The target is an SseB N-terminal domain-containing protein from Pseudonocardiaceae, possibly a single domain of it. Its site combines an exposed strand edge, a hydrophobic patch and charged flanking residues.

Target sequence: MAYVPATVVAEDVAFELRRTAEGGLALPAYSTLDDLVRCCGPRQRWVSVRTEGVAECARACGADVVLWDVALPEEAFR

Starting 67-residue minibinder: MKSRKERIIEALKEFLEEERGEVQINFGNLEEYSDRQLEAIIEIVFIALGGKDSEAMEMFRSLFRRN

Predicted structure:
Amino acid sequence: MAYVPATVVAEDVAFELRRTAEGGLALPAYSTLDDLVRCCGPRQRWVSVRTEGVAECARACGADVVLWDVALPEEAFR
Amino acid sequence: MKSRKERIIEALKEFLEEERGEVQINFGNLEEYSDRQLEAIIEIVFIALGGKDSEAMEMFRSLFRRN
Repeated sequence: MAYVPATVVAEDVAFELRRTAEGGLALPAYSTLDDLVRCCGPRQRWVSVRTEGVAECARACGADVVLWDVALPEEAFR
Repeated sequence: MKSRKERIIEALKEFLEEERGEVQINFGNLEEYSDRQLEAIIEIVFIALGGKDSEAMEMFRSLFRRN
């Protein structure tokens, strides 16, 4: 299973995409729930999918790449 | 007696139990979301399933239309 962050903003719910340095969109995915909690916090909303389904999720939401187990943003370390 | 929202939440919980090897979610207490937010959550579940199970999708869409 892969754990994919989701966000609730106003009346919408969506996968939480991040911009890449190249200007595209990335779908963050985490191989364990512990990694998601460590990187995004214990209150982070998420959806789990089969690992082989992550690419389809990326295509469906317009992400150009999947970023696996991305580290906390540098601001979050501070 | 059950509201439309309560019926949708019950149906979603039953569906997720049936599909627990394919999809799970954590949005906390589903009763705290609006009807529109619940609709968005359900859409995200079907995206996670890769568009599988179109009969279930139509059932949820029917529940949202019954106003």

All structures and binding effects are computational predictions, not experimental measurements. Each variant is built on and compared with the baseline, the best design so far, and every swap is in the binder.

Initially, binder Gln24 and Asn26 pair through their backbones with target Ser48 and Trp46. The binder's Phe27 and second helix cover the patch around target Val13, Phe15 and Val47.

## Variant 1: positions 20 and 36

With arginine 20 to lysine and arginine 36 to lysine, the binding outlook is likely neutral. Lys20, in the first helix, only grazes target Met1. Lys36, in the second, keeps arginine's packing against target Glu11 and adds a salt bridge. Both swaps conserve charge, which may explain the similar result. Neither is kept.

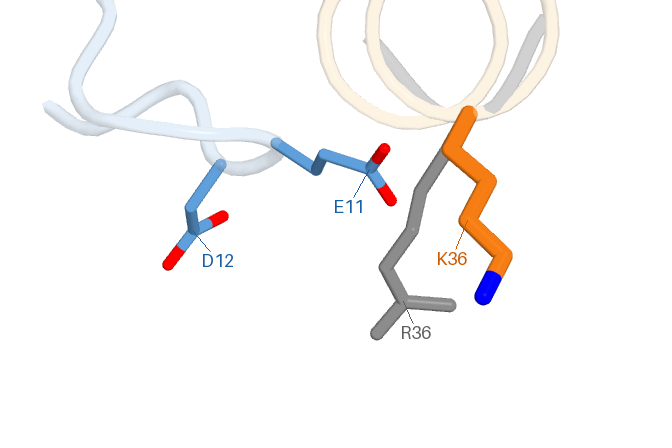
Arginine 36 to lysine near target Glu11 and Asp12, with the old side chain gray, the new one orange and target residues blue. Dashes in these pictures mark polar contacts in a single prediction; the text follows the consensus of the predictions, so the two can differ.

## Variant 2: positions 26, 44 and 48

After asparagine 26 to phenylalanine, isoleucine 44 to methionine and alanine 48 to serine, modelled binding barely moves. Phe26 preserves backbone pairing with target Trp46 and spreads over Arg43 to Arg45. Flexible Met44 additionally reaches target Ala6 and Val47, and Ser48 meets Val49, while binder Arg36 leaves target Glu11. The broader contact brings no net gain, and the baseline stands.

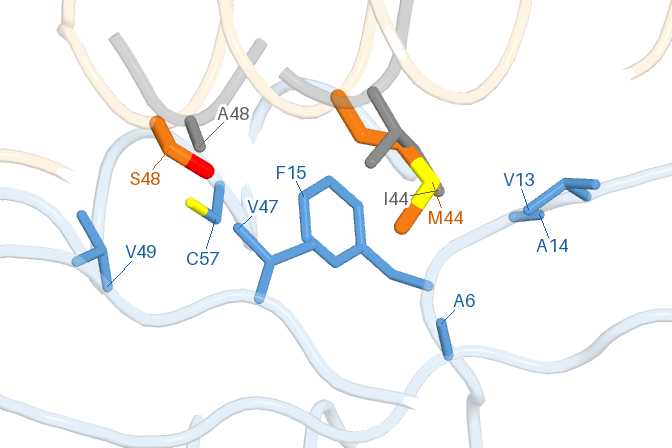
Isoleucine 44 to methionine and alanine 48 to serine, with target Val13, Phe15, Val47 and Val49.

## Variant 3: positions 22, 27 and 40

The model estimates that glutamate 22 to tyrosine, phenylalanine 27 to proline and alanine 40 to leucine sharply diminish binding. No reliable pose emerges, and the variant is dropped. Tyrosine cannot reproduce Glu22's salt bridge to target Arg50, proline removes a ring resting on target Ala6, Val8, Val13, Arg45 and Val47, and leucine may crowd Val13. Any could contribute.

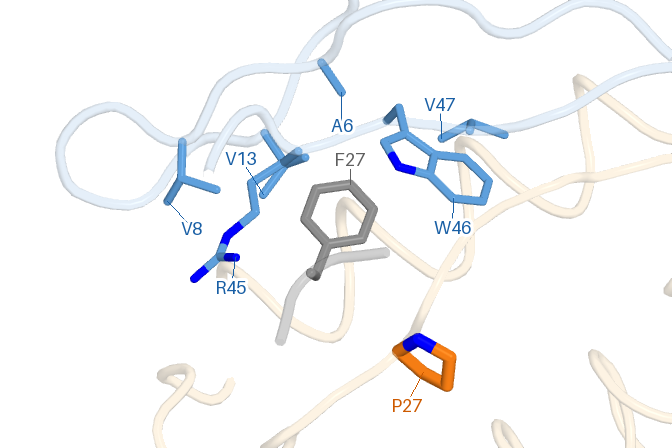
Phenylalanine 27 to proline, overlaid on the baseline pose near target Val8, Val13 and Arg45.

## Variant 4: positions 23 and 36

For valine 23 to glutamate and arginine 36 to glutamate, predicted binding heads steeply downward. The complex is uncertain and the swaps are discarded. Loop residue Val23 has little target contact, so a charge there might disturb the binder's own packing. Glu36 would set a negative charge against target Glu11, inviting repulsion.

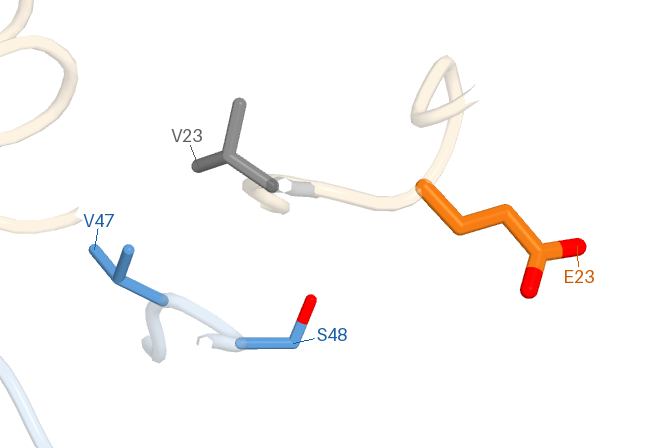
Valine 23 to glutamate, overlaid on the baseline pose beside target Val47 and Ser48.

## Variant 5: positions 13, 29, 40 and 46

With lysine 13 to glutamate, asparagine 29 to aspartate, alanine 40 to aspartate and phenylalanine 46 to aspartate, the binding outlook is likely positive. Of these, only position 40 steadily touches the target. Asp40 retains alanine's packing on target Val13 and hydrogen-bonds to its backbone, despite lying near the like-charged Asp12.

Binder Gln37 also gains target Val13, and binder Ile47 reaches target Cys57 and Ala60, while binder Phe27 loses target Val8 and Val47. The second helix may sit more favorably, though no single swap can be credited. All four enter the baseline.

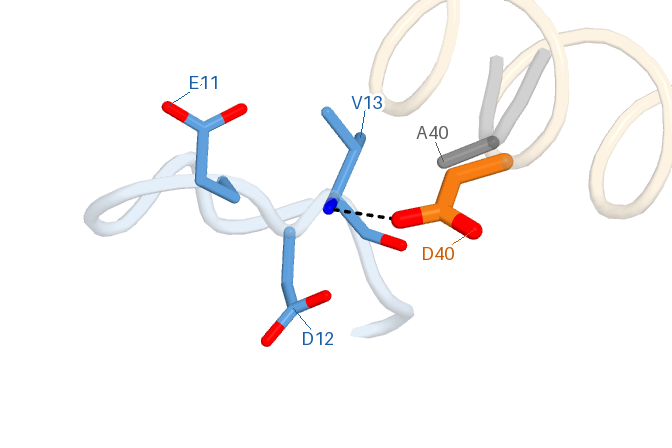
Alanine 40 to aspartate beside target Glu11, Asp12 and Val13.

## Variant 6: positions 24, 37 and 44

After glutamine 24 to arginine, glutamine 37 to asparagine and isoleucine 44 to methionine, modelled binding stays about level. Arg24 preserves the strand pairing, and Met44 covers the same hydrophobic residues as isoleucine. The shorter Asn37 loses target Ala10 and Glu11, and binder Asp40 loses its hydrogen bond. Binder Phe27 regains target Val8 and Val47, perhaps compensating. The baseline is unchanged.

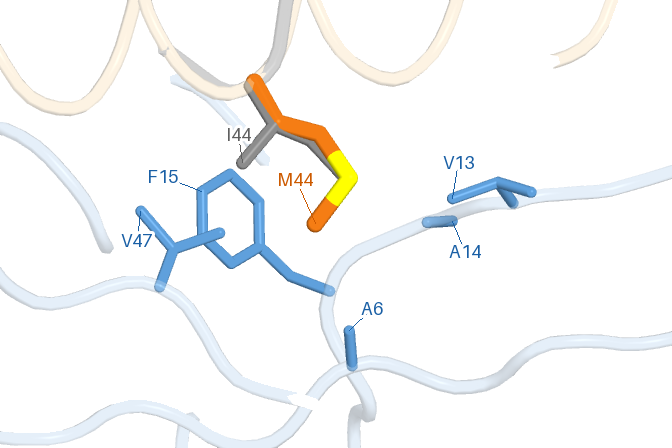
Isoleucine 44 to methionine among target Val13, Ala14, Phe15 and Val47.

## Variant 7: positions 33, 47 and 48

The model estimates that tyrosine 33 to isoleucine, isoleucine 47 to glutamate and alanine 48 to valine greatly weaken binding. Without a dependable pose, the causes are conjectural. Glutamate would bring charge to the nonpolar surface of target Phe15, Cys57 and Ala60. The other swaps remove a ring from target Val8 and add bulk beside Val49. None is retained.

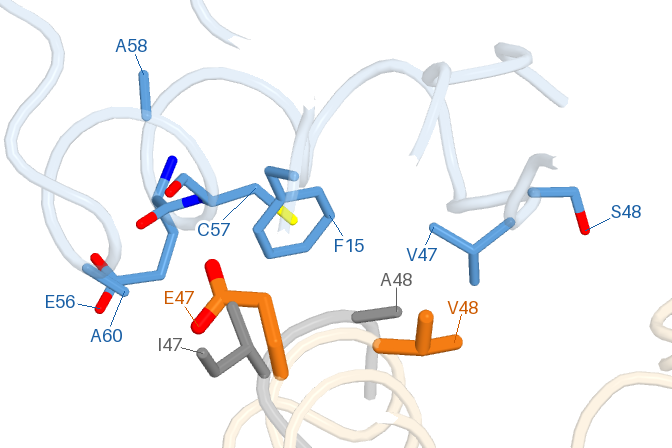
Isoleucine 47 to glutamate and alanine 48 to valine, overlaid on the baseline pose near target Phe15, Val47 and Cys57.

## Variant 8: positions 40 and 47

For aspartate 40 to tyrosine and isoleucine 47 to arginine, the predicted direction is sharply downward. Tyr40 lies across target Glu11, Asp12 and Val13 but lacks the backbone hydrogen bond. Arg47 keeps only target Ala60, losing Phe15 and Cys57. Charge again appears ill-suited to this patch, although tyrosine may share responsibility. The baseline holds.

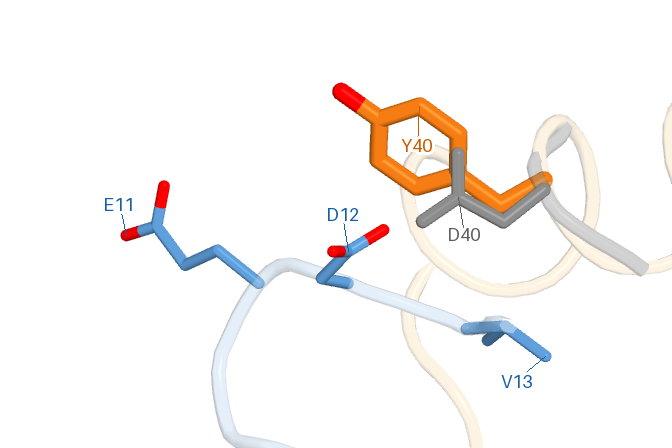
Aspartate 40 to tyrosine beside target Glu11, Asp12 and Val13.

## Variant 9: positions 26, 27, 37 and 48

With asparagine 26 to aspartate, phenylalanine 27 to tyrosine, glutamine 37 to aspartate and alanine 48 to histidine, the predicted outlook is strongly negative. The model cannot place the binder confidently. Asp37 would bring an acid near target Glu11, Asp26 a charge against Trp46, Tyr27 a hydroxyl toward the hydrophobic patch, and His48 bulk beside Val49. All are set aside.

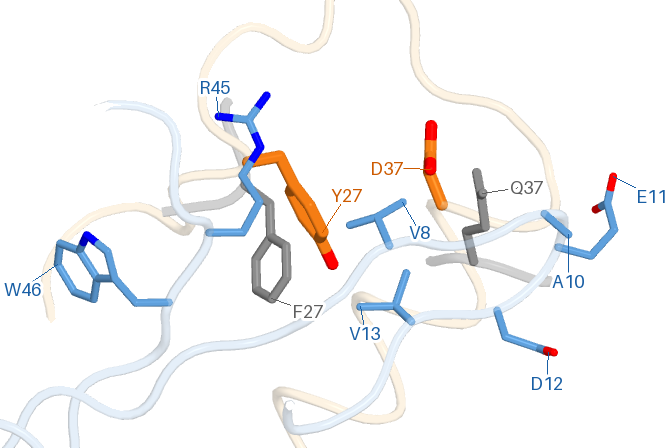
Glutamine 37 to aspartate and phenylalanine 27 to tyrosine, overlaid on the baseline pose near target Glu11, Val13 and Arg45.

## Variant 10: positions 21, 32, 40 and 63

After glycine 21 to aspartate, glutamate 32 to aspartate, aspartate 40 to asparagine and leucine 63 to isoleucine, modelled binding moves downward. Position 21 remains peripheral, and positions 32 and 63 make no steady contact. Asn40 removes the charge conflict but bonds to the backbone of target Glu11 instead of Val13. Binder Ile47 and Ala48 lose target Ala60 and Val49, suggesting a shifted helix. The swaps are not kept.

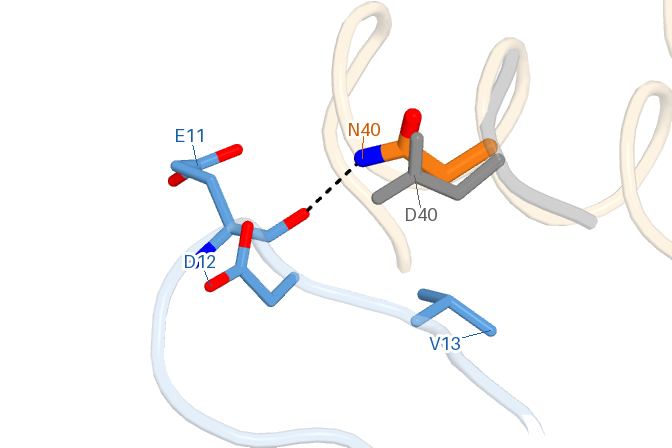
Aspartate 40 to asparagine beside target Glu11, Asp12 and Val13.

## Variant 11: positions 21, 24 and 36

The model estimates that glycine 21 to tryptophan, glutamine 24 to tryptophan and arginine 36 to tyrosine cut binding severely. No convincing complex forms, so the baseline remains. The large rings might obstruct strand pairing at target Trp46 and Ser48, while Tyr36 removes the positive charge beside target Glu11.

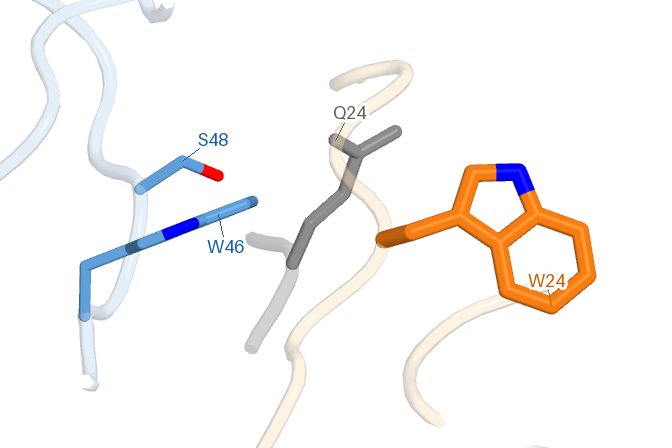
Glutamine 24 to tryptophan, overlaid on the baseline pose beside target Trp46 and Ser48.

## Variant 12: positions 27, 40 and 48

For phenylalanine 27 to methionine, aspartate 40 to serine and alanine 48 to isoleucine, predicted binding trends downward. Met27 keeps the ring's partners, and Ser40 still bonds to the target Val13 backbone, so that bond alone is evidently insufficient. Ile48 adds target Val47, but binder Ile47 loses target Phe15 and binder Gln37 loses target Val13. The added bulk may displace the helix. The variant is dropped.

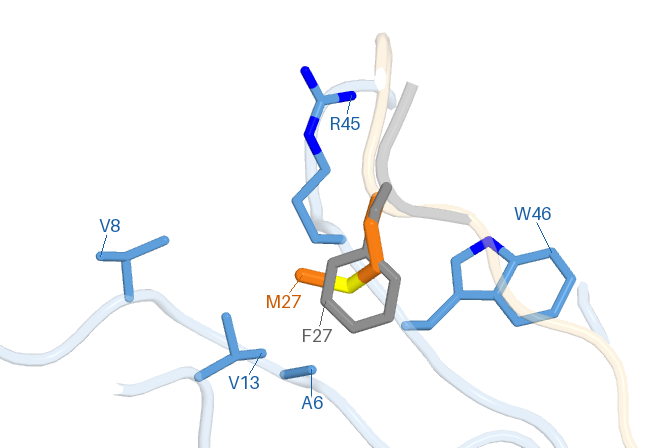
Phenylalanine 27 to methionine near target Ala6, Val13 and Arg45.

## Variant 13: positions 20, 21 and 54

With arginine 20 to lysine, glycine 21 to aspartate and serine 54 to lysine, the binding outlook is likely positive. Lys20 and third-helix Lys54 make no steady target contact. Asp21, like glycine, only brushes target Met1 and Arg50, and binder Ala48 loosens from target Val49. These contacts do not explain the gain. All three swaps join the baseline.

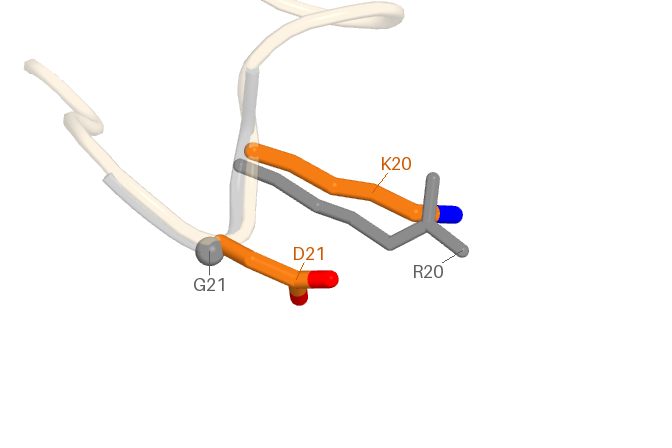
Glycine 21 to aspartate and arginine 20 to lysine, with no target residue close enough to draw.

## Variant 14: positions 22, 40, 41 and 47

After glutamate 22 to methionine, aspartate 40 to asparagine, isoleucine 41 to serine and isoleucine 47 to valine, modelled binding declines. Met22 touches target Arg50 without a salt bridge, and Asn40 bonds to target Asp12 instead of the Val13 backbone. The smaller Ser41 and Val47 largely give up target Val13 and Ala60, respectively. Binder Arg36 also loses the baseline's salt bridge to target Asp12. These losses probably add up, and nothing is retained.

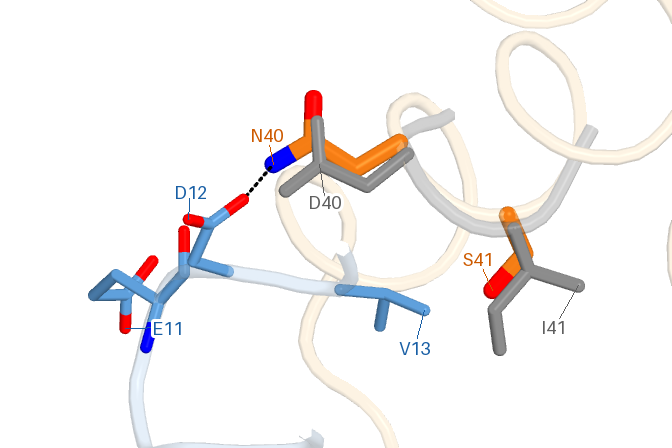
Aspartate 40 to asparagine and isoleucine 41 to serine near target Asp12 and Val13.

## Variant 15: positions 22, 24 and 48

The model estimates that glutamate 22 to alanine, glutamine 24 to leucine and alanine 48 to glycine greatly reduce binding. The pose is unresolved and the baseline stands. Ala22 cannot bridge to target Arg50, and glycine may destabilize the second helix. Leu24 could in principle keep Gln24's backbone bonds to target Ser48, so its role is unclear.

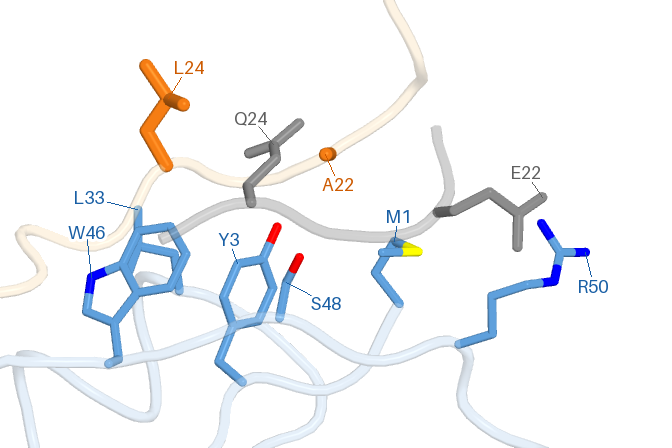
Glutamine 24 to leucine and glutamate 22 to alanine, overlaid on the baseline pose near target Trp46, Ser48 and Arg50.

## Variant 16: positions 22, 28, 34 and 44

For glutamate 22 to arginine, glycine 28 to aspartate, serine 34 to threonine and isoleucine 44 to valine, the predicted direction is downward. Arg22 trades the salt bridge for glancing contact with like-charged target Arg50, and the shorter Val44 loses target Val13. Loop residues Asp28 and Thr34 contribute little contact. New hydrogen bonds from binder Asn26 to the target backbone apparently fail to compensate. The variant is discarded.

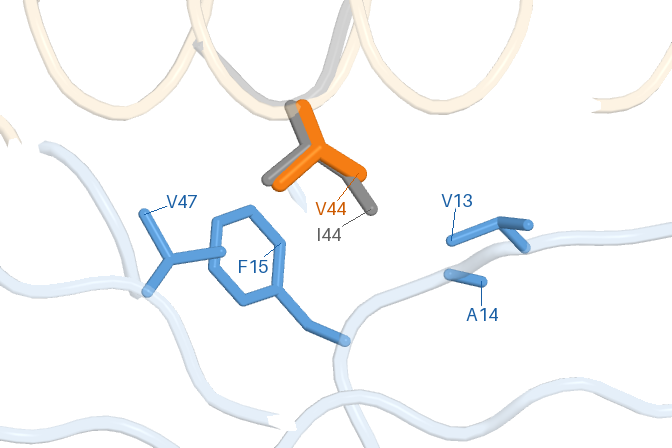
Isoleucine 44 to valine among target Val13, Ala14, Phe15 and Val47.

## Variant 17: positions 22, 25, 28 and 47

With glutamate 22 to glutamine, isoleucine 25 to leucine, glycine 28 to tryptophan and isoleucine 47 to alanine, the predicted outlook is very unfavorable. No trustworthy pose results. Gln22 lacks the charge that complements target Arg50, and Ala47 would uncover target Phe15. Leu25 reshapes the contact with target Val47, while Trp28 may strain the binder's loop. None carries forward.

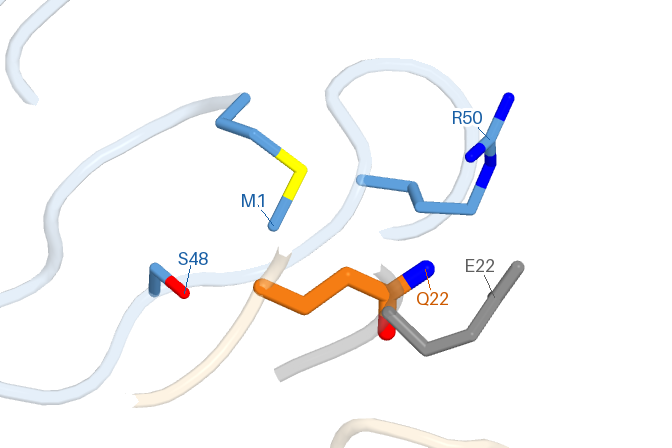
Glutamate 22 to glutamine, overlaid on the baseline pose near target Met1, Ser48 and Arg50.

## Variant 18: positions 36 and 39

After arginine 36 to lysine and glutamate 39 to arginine, modelled binding moves upward. Lys36 keeps the salt bridge to target Asp12 and adds packing on Glu11. Arg39 has no steady contact but may make the helix more attractive to this acidic stretch. Lys36 brought no gain in variant 1, so the benefit may depend on Arg39 or the intervening changes. Both swaps are kept.

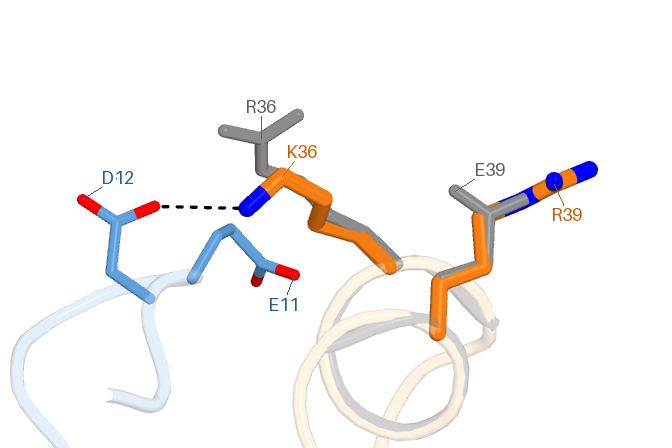
Arginine 36 to lysine and glutamate 39 to arginine near target Glu11 and Asp12.

## What the predictions favor

The best design combines the swaps of variants 5, 13 and 18. It has a confidently modelled interface and is predicted to bind far better than the start.

Final sequence: MKSRKERIIEALEEFLEEEKDEVQINFGDLEEYSDKQLRDIIEIVDIALGGKDKEAMEMFRSLFRRN

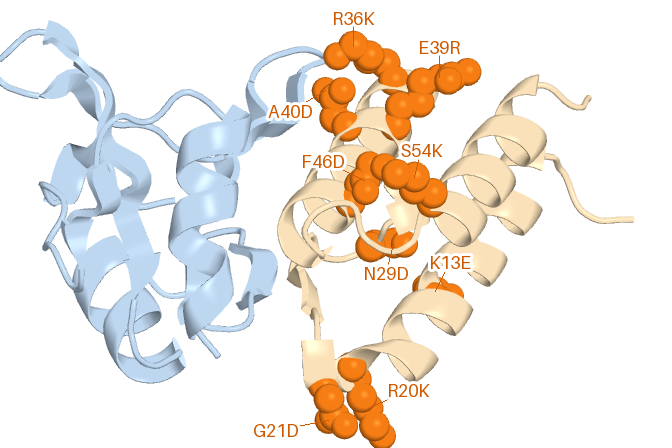
The final complex, with the target pale blue, the binder pale orange and side chains that differ from the start as orange spheres.

The predictions favor a binder strand at positions 24 to 26 that pairs with target Trp46 and Ser48. Side chains at 24 and 26 can vary, probably because the pairing uses the backbone. The hydrophobic patch favors substantial nonpolar residues: Phe27 and Ile41 on target Val13, Ile25 on Val47, isoleucine or methionine at 44 across Val13 to Phe15, and Ile47 on Phe15, Cys57 and Ala60.

At the edges, the model prefers glutamate at 22 for target Arg50, a positive residue at 36 for target Glu11 and Asp12, and aspartate at 40 against the target Val13 backbone, despite the neighboring acid.

Because swaps always come in groups, the cautions are inferences. The predictions argue against charging or shrinking position 47, shrinking 41 or 44, enlarging 48 beyond serine, removing the acid at 22, and placing acids at 36 or 37.